Mutating a minibinder against a ThsB TIR-like protein

The target is a Thoeris protein ThsB TIR-like domain-containing protein from Desulfobacteraceae: MIVHQVRIGESVTGPGHEGQKSPGKEHLIYVSSSVSDLKYRDLLVNFRHRWELYIHGSLEFSTCDRQDLLLEQWRQAAEKKIVQAGGVMIVVSENTVEDEGVVWEANCAILNRIPMVGVDIRKDTQSKIPEPLVGRLTRYGWEWFAMFINTL

The starting design is a 94-residue minibinder: MRRRRRRRSSREQARRAFAKIVSILRKSGAFPRPGGKGSEEALYALFERLLNSNGKSPTEVIAEVFDFALSRNNNARLSQSAFEAIIDLLVELD

The two are predicted to dock like this:
Amino acid sequence: MIVHQVRIGESVTGPGHEGQKSPGKEHLIYVSSSVSDLKYRDLLVNFRHRWELYIHGSLEFSTCDRQDLLLEQWRQAAEKKIVQAGGVMIVVSENTVEDEGVVWEANCAILNRIPMVGVDIRKDTQSKIPEPLVGRLTRYGWEWFAMFINTL
Amino acid sequence: MRRRRRRRSSREQARRAFAKIVSILRKSGAFPRPGGKGSEEALYALFERLLNSNGKSPTEVIAEVFDFALSRNNNARLSQSAFEAIIDLLVELD
Repeated sequence: MIVHQVRIGESVTGPGHEGQKSPGKEHLIYVSSSVSDLKYRDLLVNFRHRWELYIHGSLEFSTCDRQDLLLEQWRQAAEKKIVQAGGVMIVVSENTVEDEGVVWEANCAILNRIPMVGVDIRKDTQSKIPEPLVGRLTRYGWEWFAMFINTL
Repeated sequence: MRRRRRRRSSREQARRAFAKIVSILRKSGAFPRPGGKGSEEALYALFERLLNSNGKSPTEVIAEVFDFALSRNNNARLSQSAFEAIIDLLVELD
């Protein structure tokens, strides 16, 4: 409950993180969204330095843009990146269930046993989400992302 | 994605979005002390400096200033809904 608040003004270089820093696992996270939600995906990636405050190790992202590839080429490239990733994060809006590419990515993660979470940005929480993401939602925020990453 | 020319309008939109973000931060208690590096005045100064520099989009500038504000103001309690509102403002800017 009170843990839902995002802390403002704390620096990772502060003493609060001393003593628990371990030489880190290199986390590679595949991040995706529907085409209409790409800006939320990009902001998630752009705030990388905030995430690293809450995780043990280093954090890298991979993505796979569709507009540069034919569908089958895109699926092959995306699958390669997903199977190489330690985890998958998918931004989920009201538009996501209708995006066949994202549904394919989510199923790909399930089939390859890659841990996956949906980052829920829906305003209408009754709207449908892709079946592979049912029960796998988190909220948009660095501590929520880090909770997922730290289980990997 | 279509490319558009939006530099003047983009700067004005960025200033409006930034003002809304600062308002959310203020209501969340982010500025308990005037004049510090995390103060409202310092954030506006940083924002204008970065916005006038080359090579960064208005969204990148606001995201950087917002990240700086998050690192400097540990007394503020930004609710999840307030945080999500800020994210929505950043998305709308682009």

The site combines the target's hydrophobic Tyr40, Leu43, Phe47, Tyr140 and Trp142 with its positively charged Lys39, Arg50, Lys123 and Arg139. The starting design, our first lead, meets it mainly through helices 3 and 4. All structures and binding outcomes here are computed, not measured.

1. The mutant combining Ala63 to Arg with Gln80 to Tyr is predicted to bind far less avidly than the current lead. In the lead, Ala63 rests against the target's Phe47, while Gln80 lies along Arg139 and hydrogen bonds to Trp144 and the Tyr140 backbone. The mutant cannot be placed reliably. Arginine may crowd Phe47, or tyrosine may disrupt the hydrogen bonds, but the effects cannot be separated.

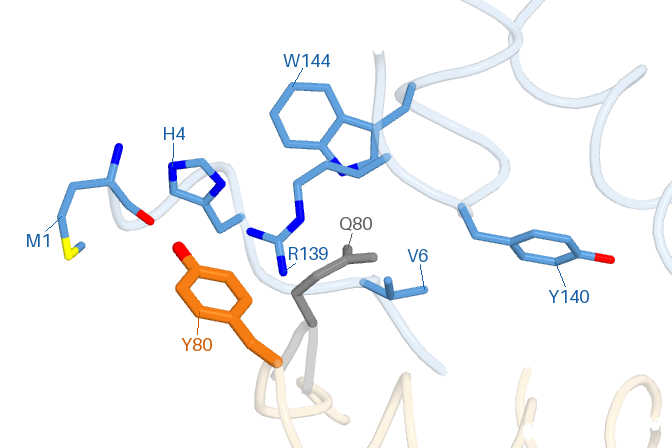
Gln80 to Tyr, laid onto the earlier pose, with the old side chain gray, the new one orange and target residues including Arg139, Tyr140 and Trp144 blue. Only one of the repeated predictions is pictured each time, with dashes for its possible hydrogen bonds; the text counts only contacts that most of the models share.

2. If Phe83 to Thr is tested, it is expected to come out far behind the current lead. This helix 4 ring packs against the target's Tyr140, Gly141 and Trp142, and with threonine no convincing complex emerges. A short, polar side chain probably cannot cover the same aromatic surface.

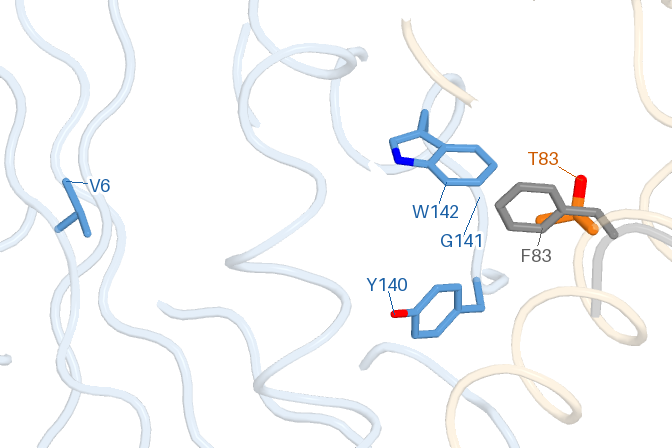
Phe83 to Thr beside the target's Tyr140, Gly141 and Trp142.

3. Built from the current lead, the mutant with Ala76 to Phe and Leu78 to Ser is predicted to be much the weaker binder. Neither loop residue touches the target consistently in the lead, and the mutant's placement is uncertain, so contacts do not explain the loss. Redistributing bulk here might disturb the loop leading into helix 4.

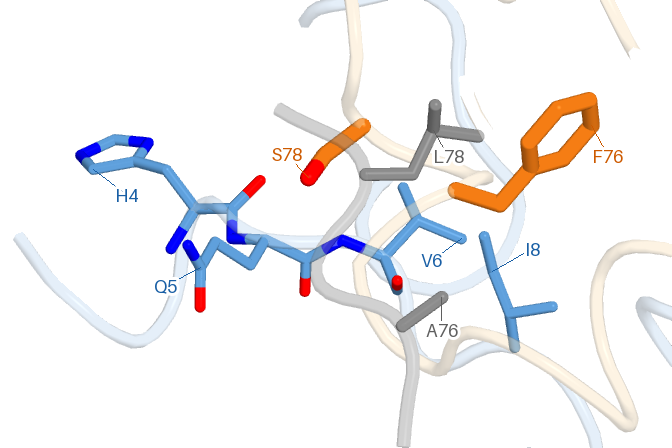
Ala76 to Phe and Leu78 to Ser, laid onto the earlier pose near the target's His4, Gln5, Val6 and Ile8.

4. Phe83 to His is predicted to weaken binding sharply. Phenylalanine's packing against the target's Tyr140, Gly141 and Trp142 gives way to an unresolved interface. Histidine is still a flat ring, but smaller and more polar, which suggests that aromatic shape alone is not enough.

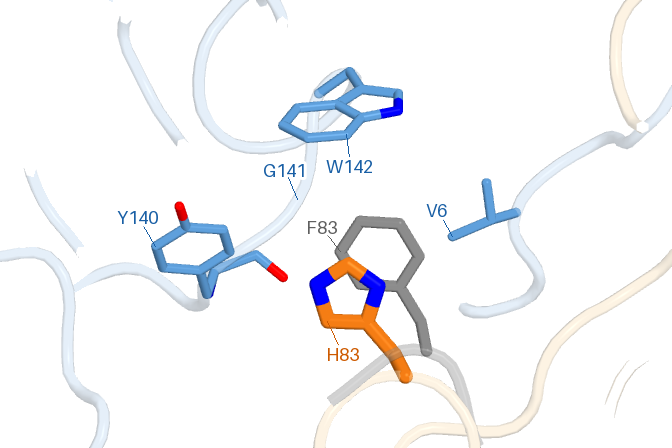
Phe83 to His, overlaid on the earlier pose by the target's Tyr140, Gly141 and Trp142.

5. In the modelled complex, Ile87 to Trp is a strongly affinity-reducing change. Ile87 reaches from helix 4 to the target's Tyr40 and Tyr140, whereas the mutant has no dependable fit. Both side chains are hydrophobic, so the likely difficulty is accommodating tryptophan's broad, rigid rings.

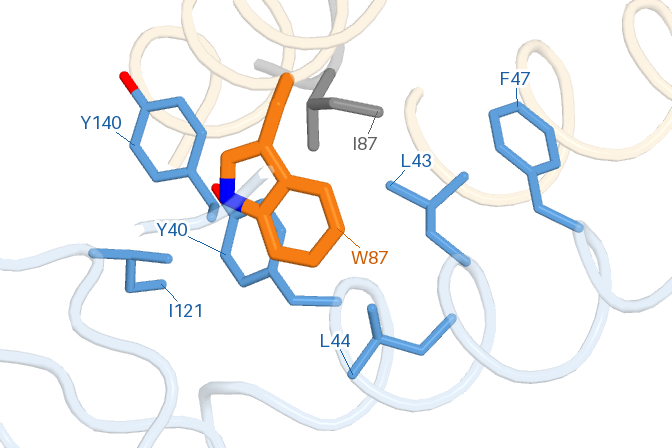
Ile87 to Trp among the target's Tyr40, Leu43, Phe47 and Tyr140.

6. The Phe83 to Lys mutant is expected to bind far less avidly than the current lead. It gives up the ring lying against the target's Tyr140, Gly141 and Trp142, and no clear binding geometry results. Lysine's charge is costly to bury, and together with threonine and histidine it points to a preference for a large nonpolar side chain.

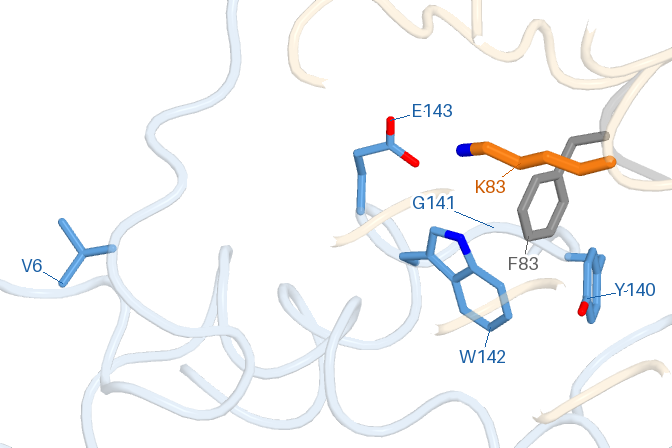
Phe83 to Lys near the target's Tyr140, Gly141, Trp142 and Glu143.

7. If Glu84 to Ala and Asp94 to Lys are tested together, they are predicted to come out behind the current lead. Glu84 on helix 4 forms a salt bridge with the target's Arg139. Asp94, the binder's last residue, touches the target's Lys39 and hydrogen bonds to it through the backbone. The mutant's contacts are uncertain. Losing acids and adding a base plausibly suits this positive site poorly, though either mutation could be responsible.

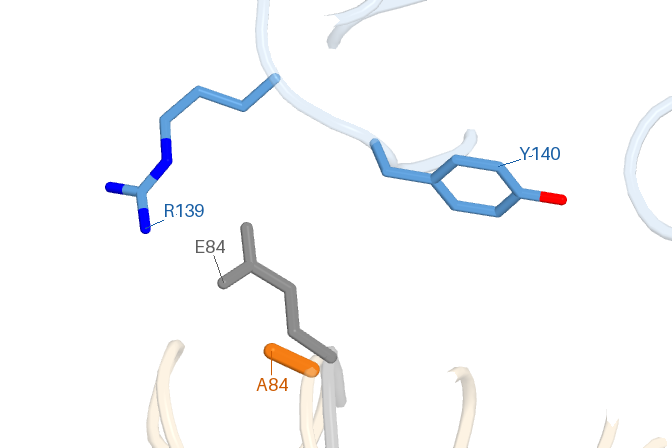
Glu84 to Ala, laid onto the earlier pose beside the target's Arg139 and Tyr140.

8. Made from the current lead, the mutant with Ser71 to Asn and Leu90 to Phe is expected to be the weaker binder. Ser71 on helix 3 only grazes the target's Arg50, while Leu90 on helix 4 nestles against its Leu43 and Phe47. No trustworthy arrangement emerges afterward. A rigid ring may fit less well than leucine, but the asparagine could also contribute.

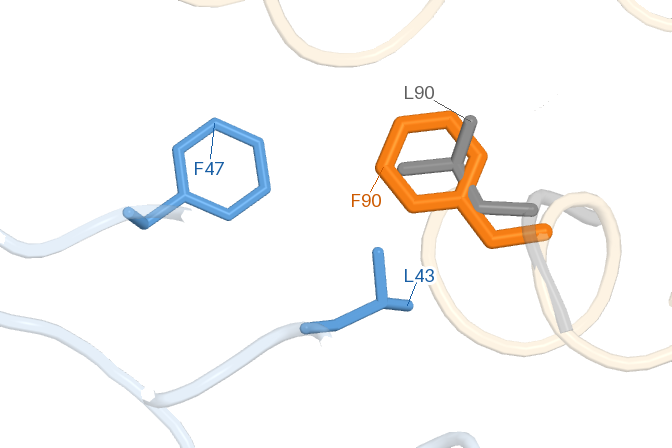
Leu90 to Phe, overlaid on the earlier pose with the target's Leu43 and Phe47.

9. Glu84 to Phe greatly weakens predicted binding. It removes the salt bridge to the target's Arg139 and leaves the binder without a well-defined position. With the rest of this sequence unchanged, the ring apparently finds no packing that repays the loss.

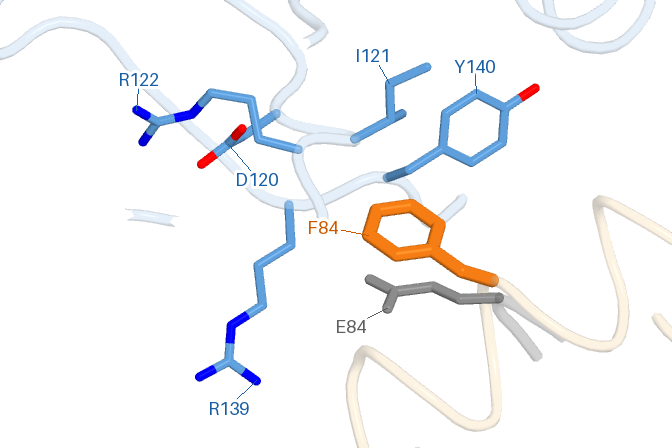
Glu84 to Phe near the target's Ile121, Arg122, Arg139 and Tyr140.

10. For the computed complex, Ser71 to Leu is a roughly affinity-neutral change. Serine's glancing contact with the target's Arg50 is replaced by leucine packing against Ile8, and the binder shifts. The hydrophobic pairing is reasonable but seems to bring no net benefit, and the starting design remains the lead.

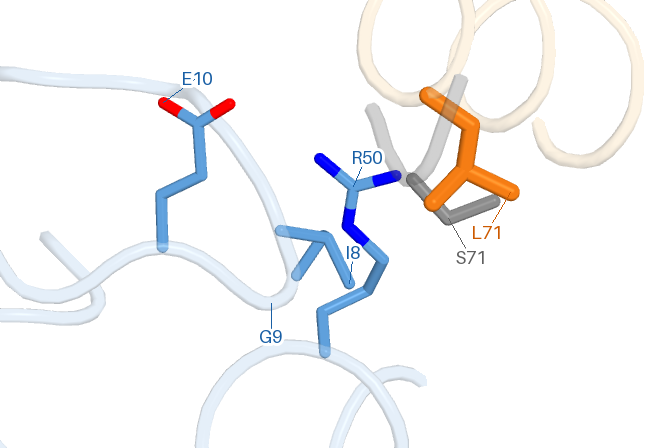
Ser71 to Leu with the target's Ile8, Gly9, Glu10 and Arg50.

11. The Val91 to Ala mutant is predicted to bind more avidly than the current lead. Valine, near the end of helix 4, touches the target's Lys39 and Tyr40. Alanine keeps only Tyr40, but the binder moves and its Leu93 backbone gains a hydrogen bond to Lys39. Less bulk may let the helix end settle more comfortably. This mutant becomes the current lead, and Ala91 is carried forward.

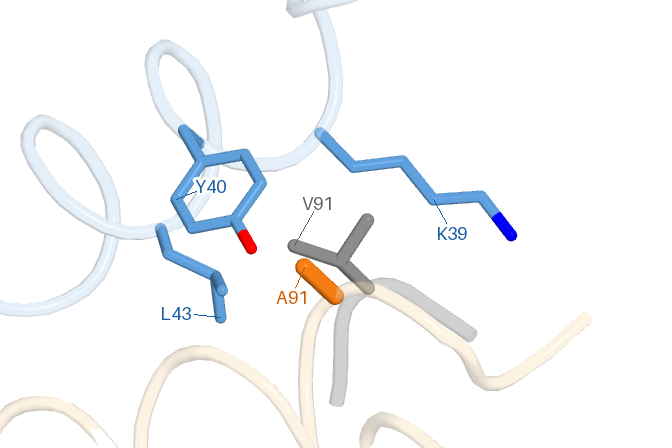
Val91 to Ala beside the target's Lys39, Tyr40 and Leu43.

12. If Glu92 to Lys is tested, it is expected to come out behind the current lead. Glu92 on helix 4 brushes the target's Lys39; the new lysine makes no lasting contact, and the pose changes. Charges act at a distance, so turning attraction into repulsion could matter even where direct contact is slight.

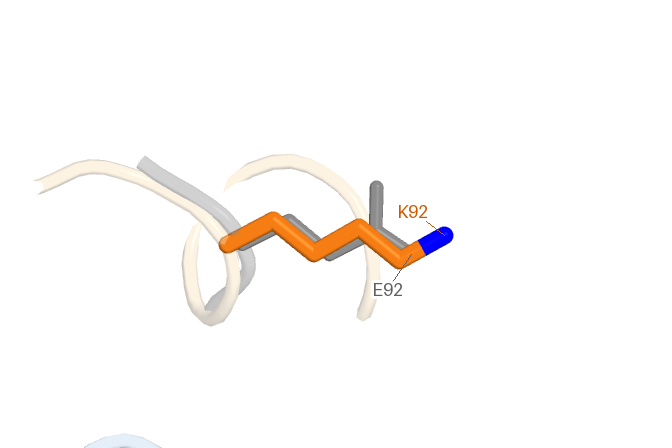
Glu92 to Lys, with no target residue close enough to be drawn.

13. Built from the current lead, the mutant with Glu60 to Gln and Ser71 to Asp is predicted to be neither clearly stronger nor weaker. Position 60 on helix 3 has no persistent partner in either form. Ser71 lies against the target's Ile8 in this lead, while aspartate forms a salt bridge with Arg50 as the binder repositions. The cost of stripping water from the charges may offset their attraction. Neither mutation is kept.

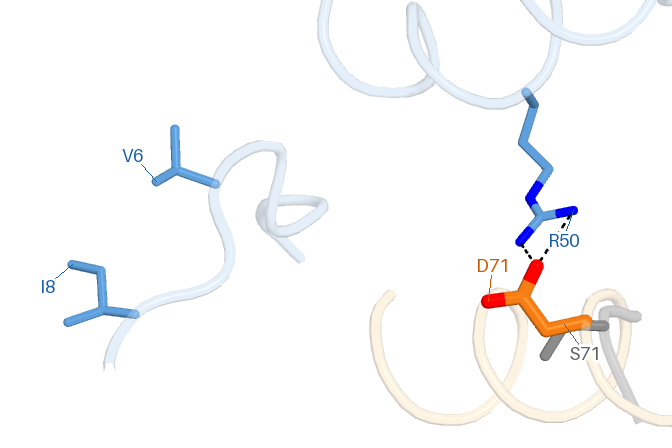
Ser71 to Asp near the target's Val6, Ile8 and Arg50.

14. Gln80 to Asn with Leu90 to Tyr is, in the modelled complex, a strongly affinity-reducing change. Gln80 hydrogen bonds to the target's Trp144 and Tyr140 backbone, and Leu90 meets its Leu43 and Phe47. The mutant's interface cannot be assigned with confidence. Asparagine may be too short for those bonds, or tyrosine too bulky and polar for that patch, and the pair does not tell us which.

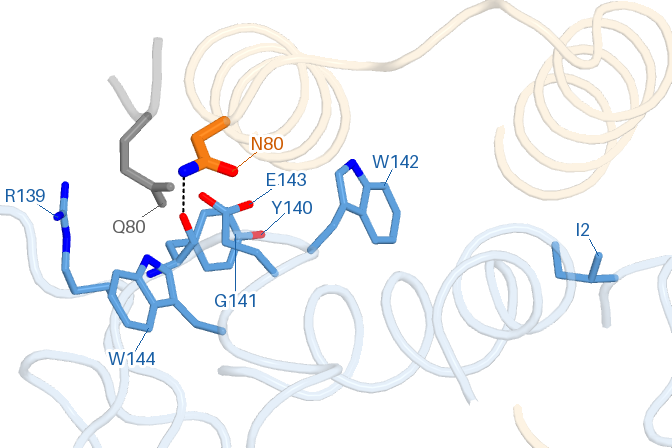
Gln80 to Asn among the target's Arg139, Tyr140, Trp142 and Trp144.

15. Phe83 to Leu with Ile87 to Thr is expected to weaken binding severely. In the lead, these helix 4 neighbors together cover the target's Tyr40, Tyr140, Gly141 and Trp142. The mutant finds no reliable seat. One mutation removes a ring and the other shortens a side chain and adds a hydroxyl, probably thinning the hydrophobic center of the interface.

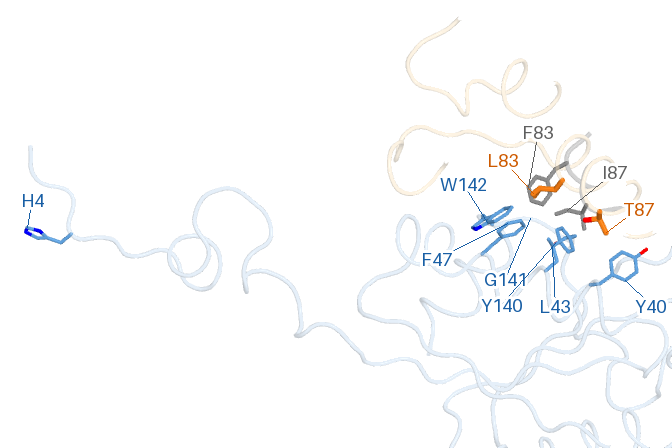
Phe83 to Leu and Ile87 to Thr by the target's Tyr40, Phe47, Tyr140 and Trp142.

16. The mutant pairing Phe66 to Thr with Leu70 to Arg is predicted to bind far less avidly than the current lead. On helix 3, Phe66 leans on the target's Phe47 and Leu70 on its Trp142. In the altered pose, threonine has no regular partner, arginine lies against the target's Ile8, and the binder's Asp67 loses its packing on His49. The loss of nonpolar contact with the target's rings is a plausible cause.

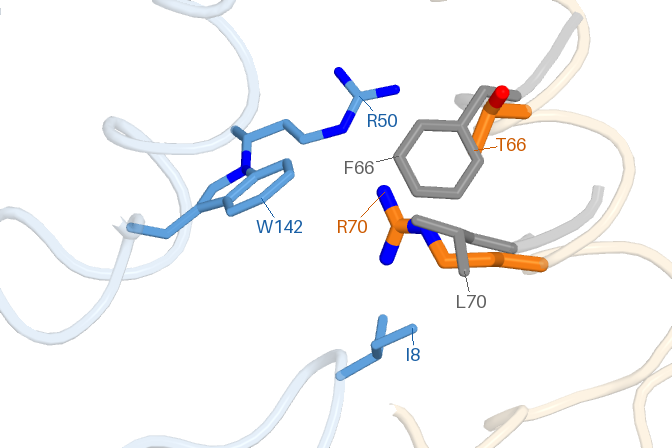
Phe66 to Thr and Leu70 to Arg, with the old binder laid onto the new pose near the target's Ile8, Arg50 and Trp142.

17. If Gln80 to Asp and Glu84 to Phe are tested together, they are expected to come out ahead of the current lead. Position 80 leaves the target's Arg139, Tyr140 and Trp144 to form a salt bridge with Arg50, touch Gly141 and hydrogen bond to the Trp142 backbone. Position 84 trades its Arg139 salt bridge for packing against Tyr140, Gly141, Trp142 and Phe145. As the binder shifts, its Phe83 gives up Tyr140 and Gly141, its Leu70 reaches the target's Phe47, and its Asp67 and Ser71 gain contacts with His49. Glu84 to Phe fares badly alone in the starting design, so Asp80, perhaps helped by Ala91, may favor a pose with room for the ring. Both mutations are kept.

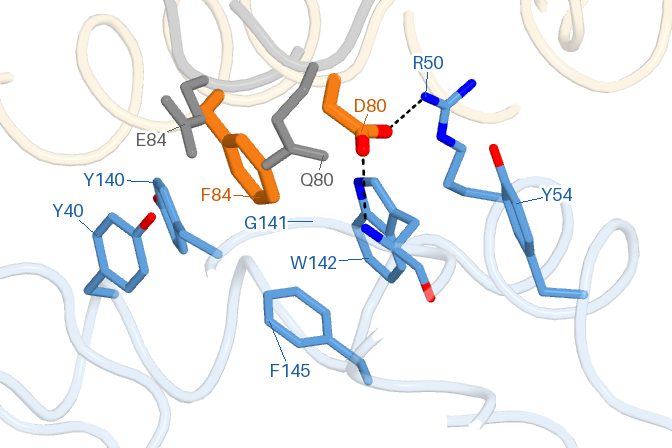
Gln80 to Asp and Glu84 to Phe, with the old binder laid onto the new pose by the target's Arg50, Tyr140, Gly141, Trp142 and Phe145.

The best design overall carries Gln80 to Asp, Glu84 to Phe and Val91 to Ala: MRRRRRRRSSREQARRAFAKIVSILRKSGAFPRPGGKGSEEALYALFERLLNSNGKSPTEVIAEVFDFALSRNNNARLSDSAFFAIIDLLAELD

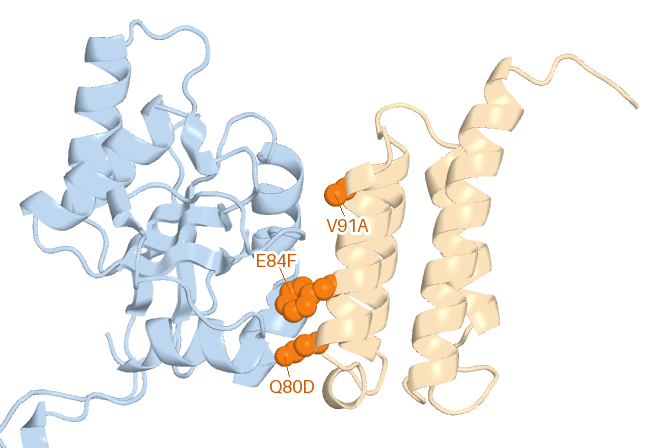
The whole final complex, with the target pale blue, the binder pale orange and the changed side chains Asp80, Phe84 and Ala91 as orange spheres.

This design is predicted to bind far better than the start, with a confidently modelled interface. At its center, the predictions favor well-fitted hydrophobic side chains on helix 4. The binder's Phe83 meets the target's Phe47, Arg50 and Trp142, and its Phe84 covers Tyr140 through Trp142 and Phe145. Its Ile87 fits against Tyr40, Leu43, Leu44 and Phe47, with Leu90 also on Leu43. From helix 3, Ala63, Phe66 and Leu70 gather around the target's Phe47.

Around that center, the predictions favor acids facing the target's bases, with Asp80 at Arg50 and Asp88 at Lys123. The binder's Asp67 and Asn75 add hydrogen bonds to the target's His49. Small alanine is preferred to valine at binder position 91, where the nearby backbone engages the target's Lys39, while position 71 tolerates varied chemistry.

The predictions disfavor polar or charged residues at binder position 83, tryptophan at 87 and lysine at 92. Rings at 90 and polar replacements at 66 and 70 also look risky, though that evidence comes only from paired mutations. Phenylalanine at 84 is favored here only in the company of Asp80 and Ala91, so these are best carried together.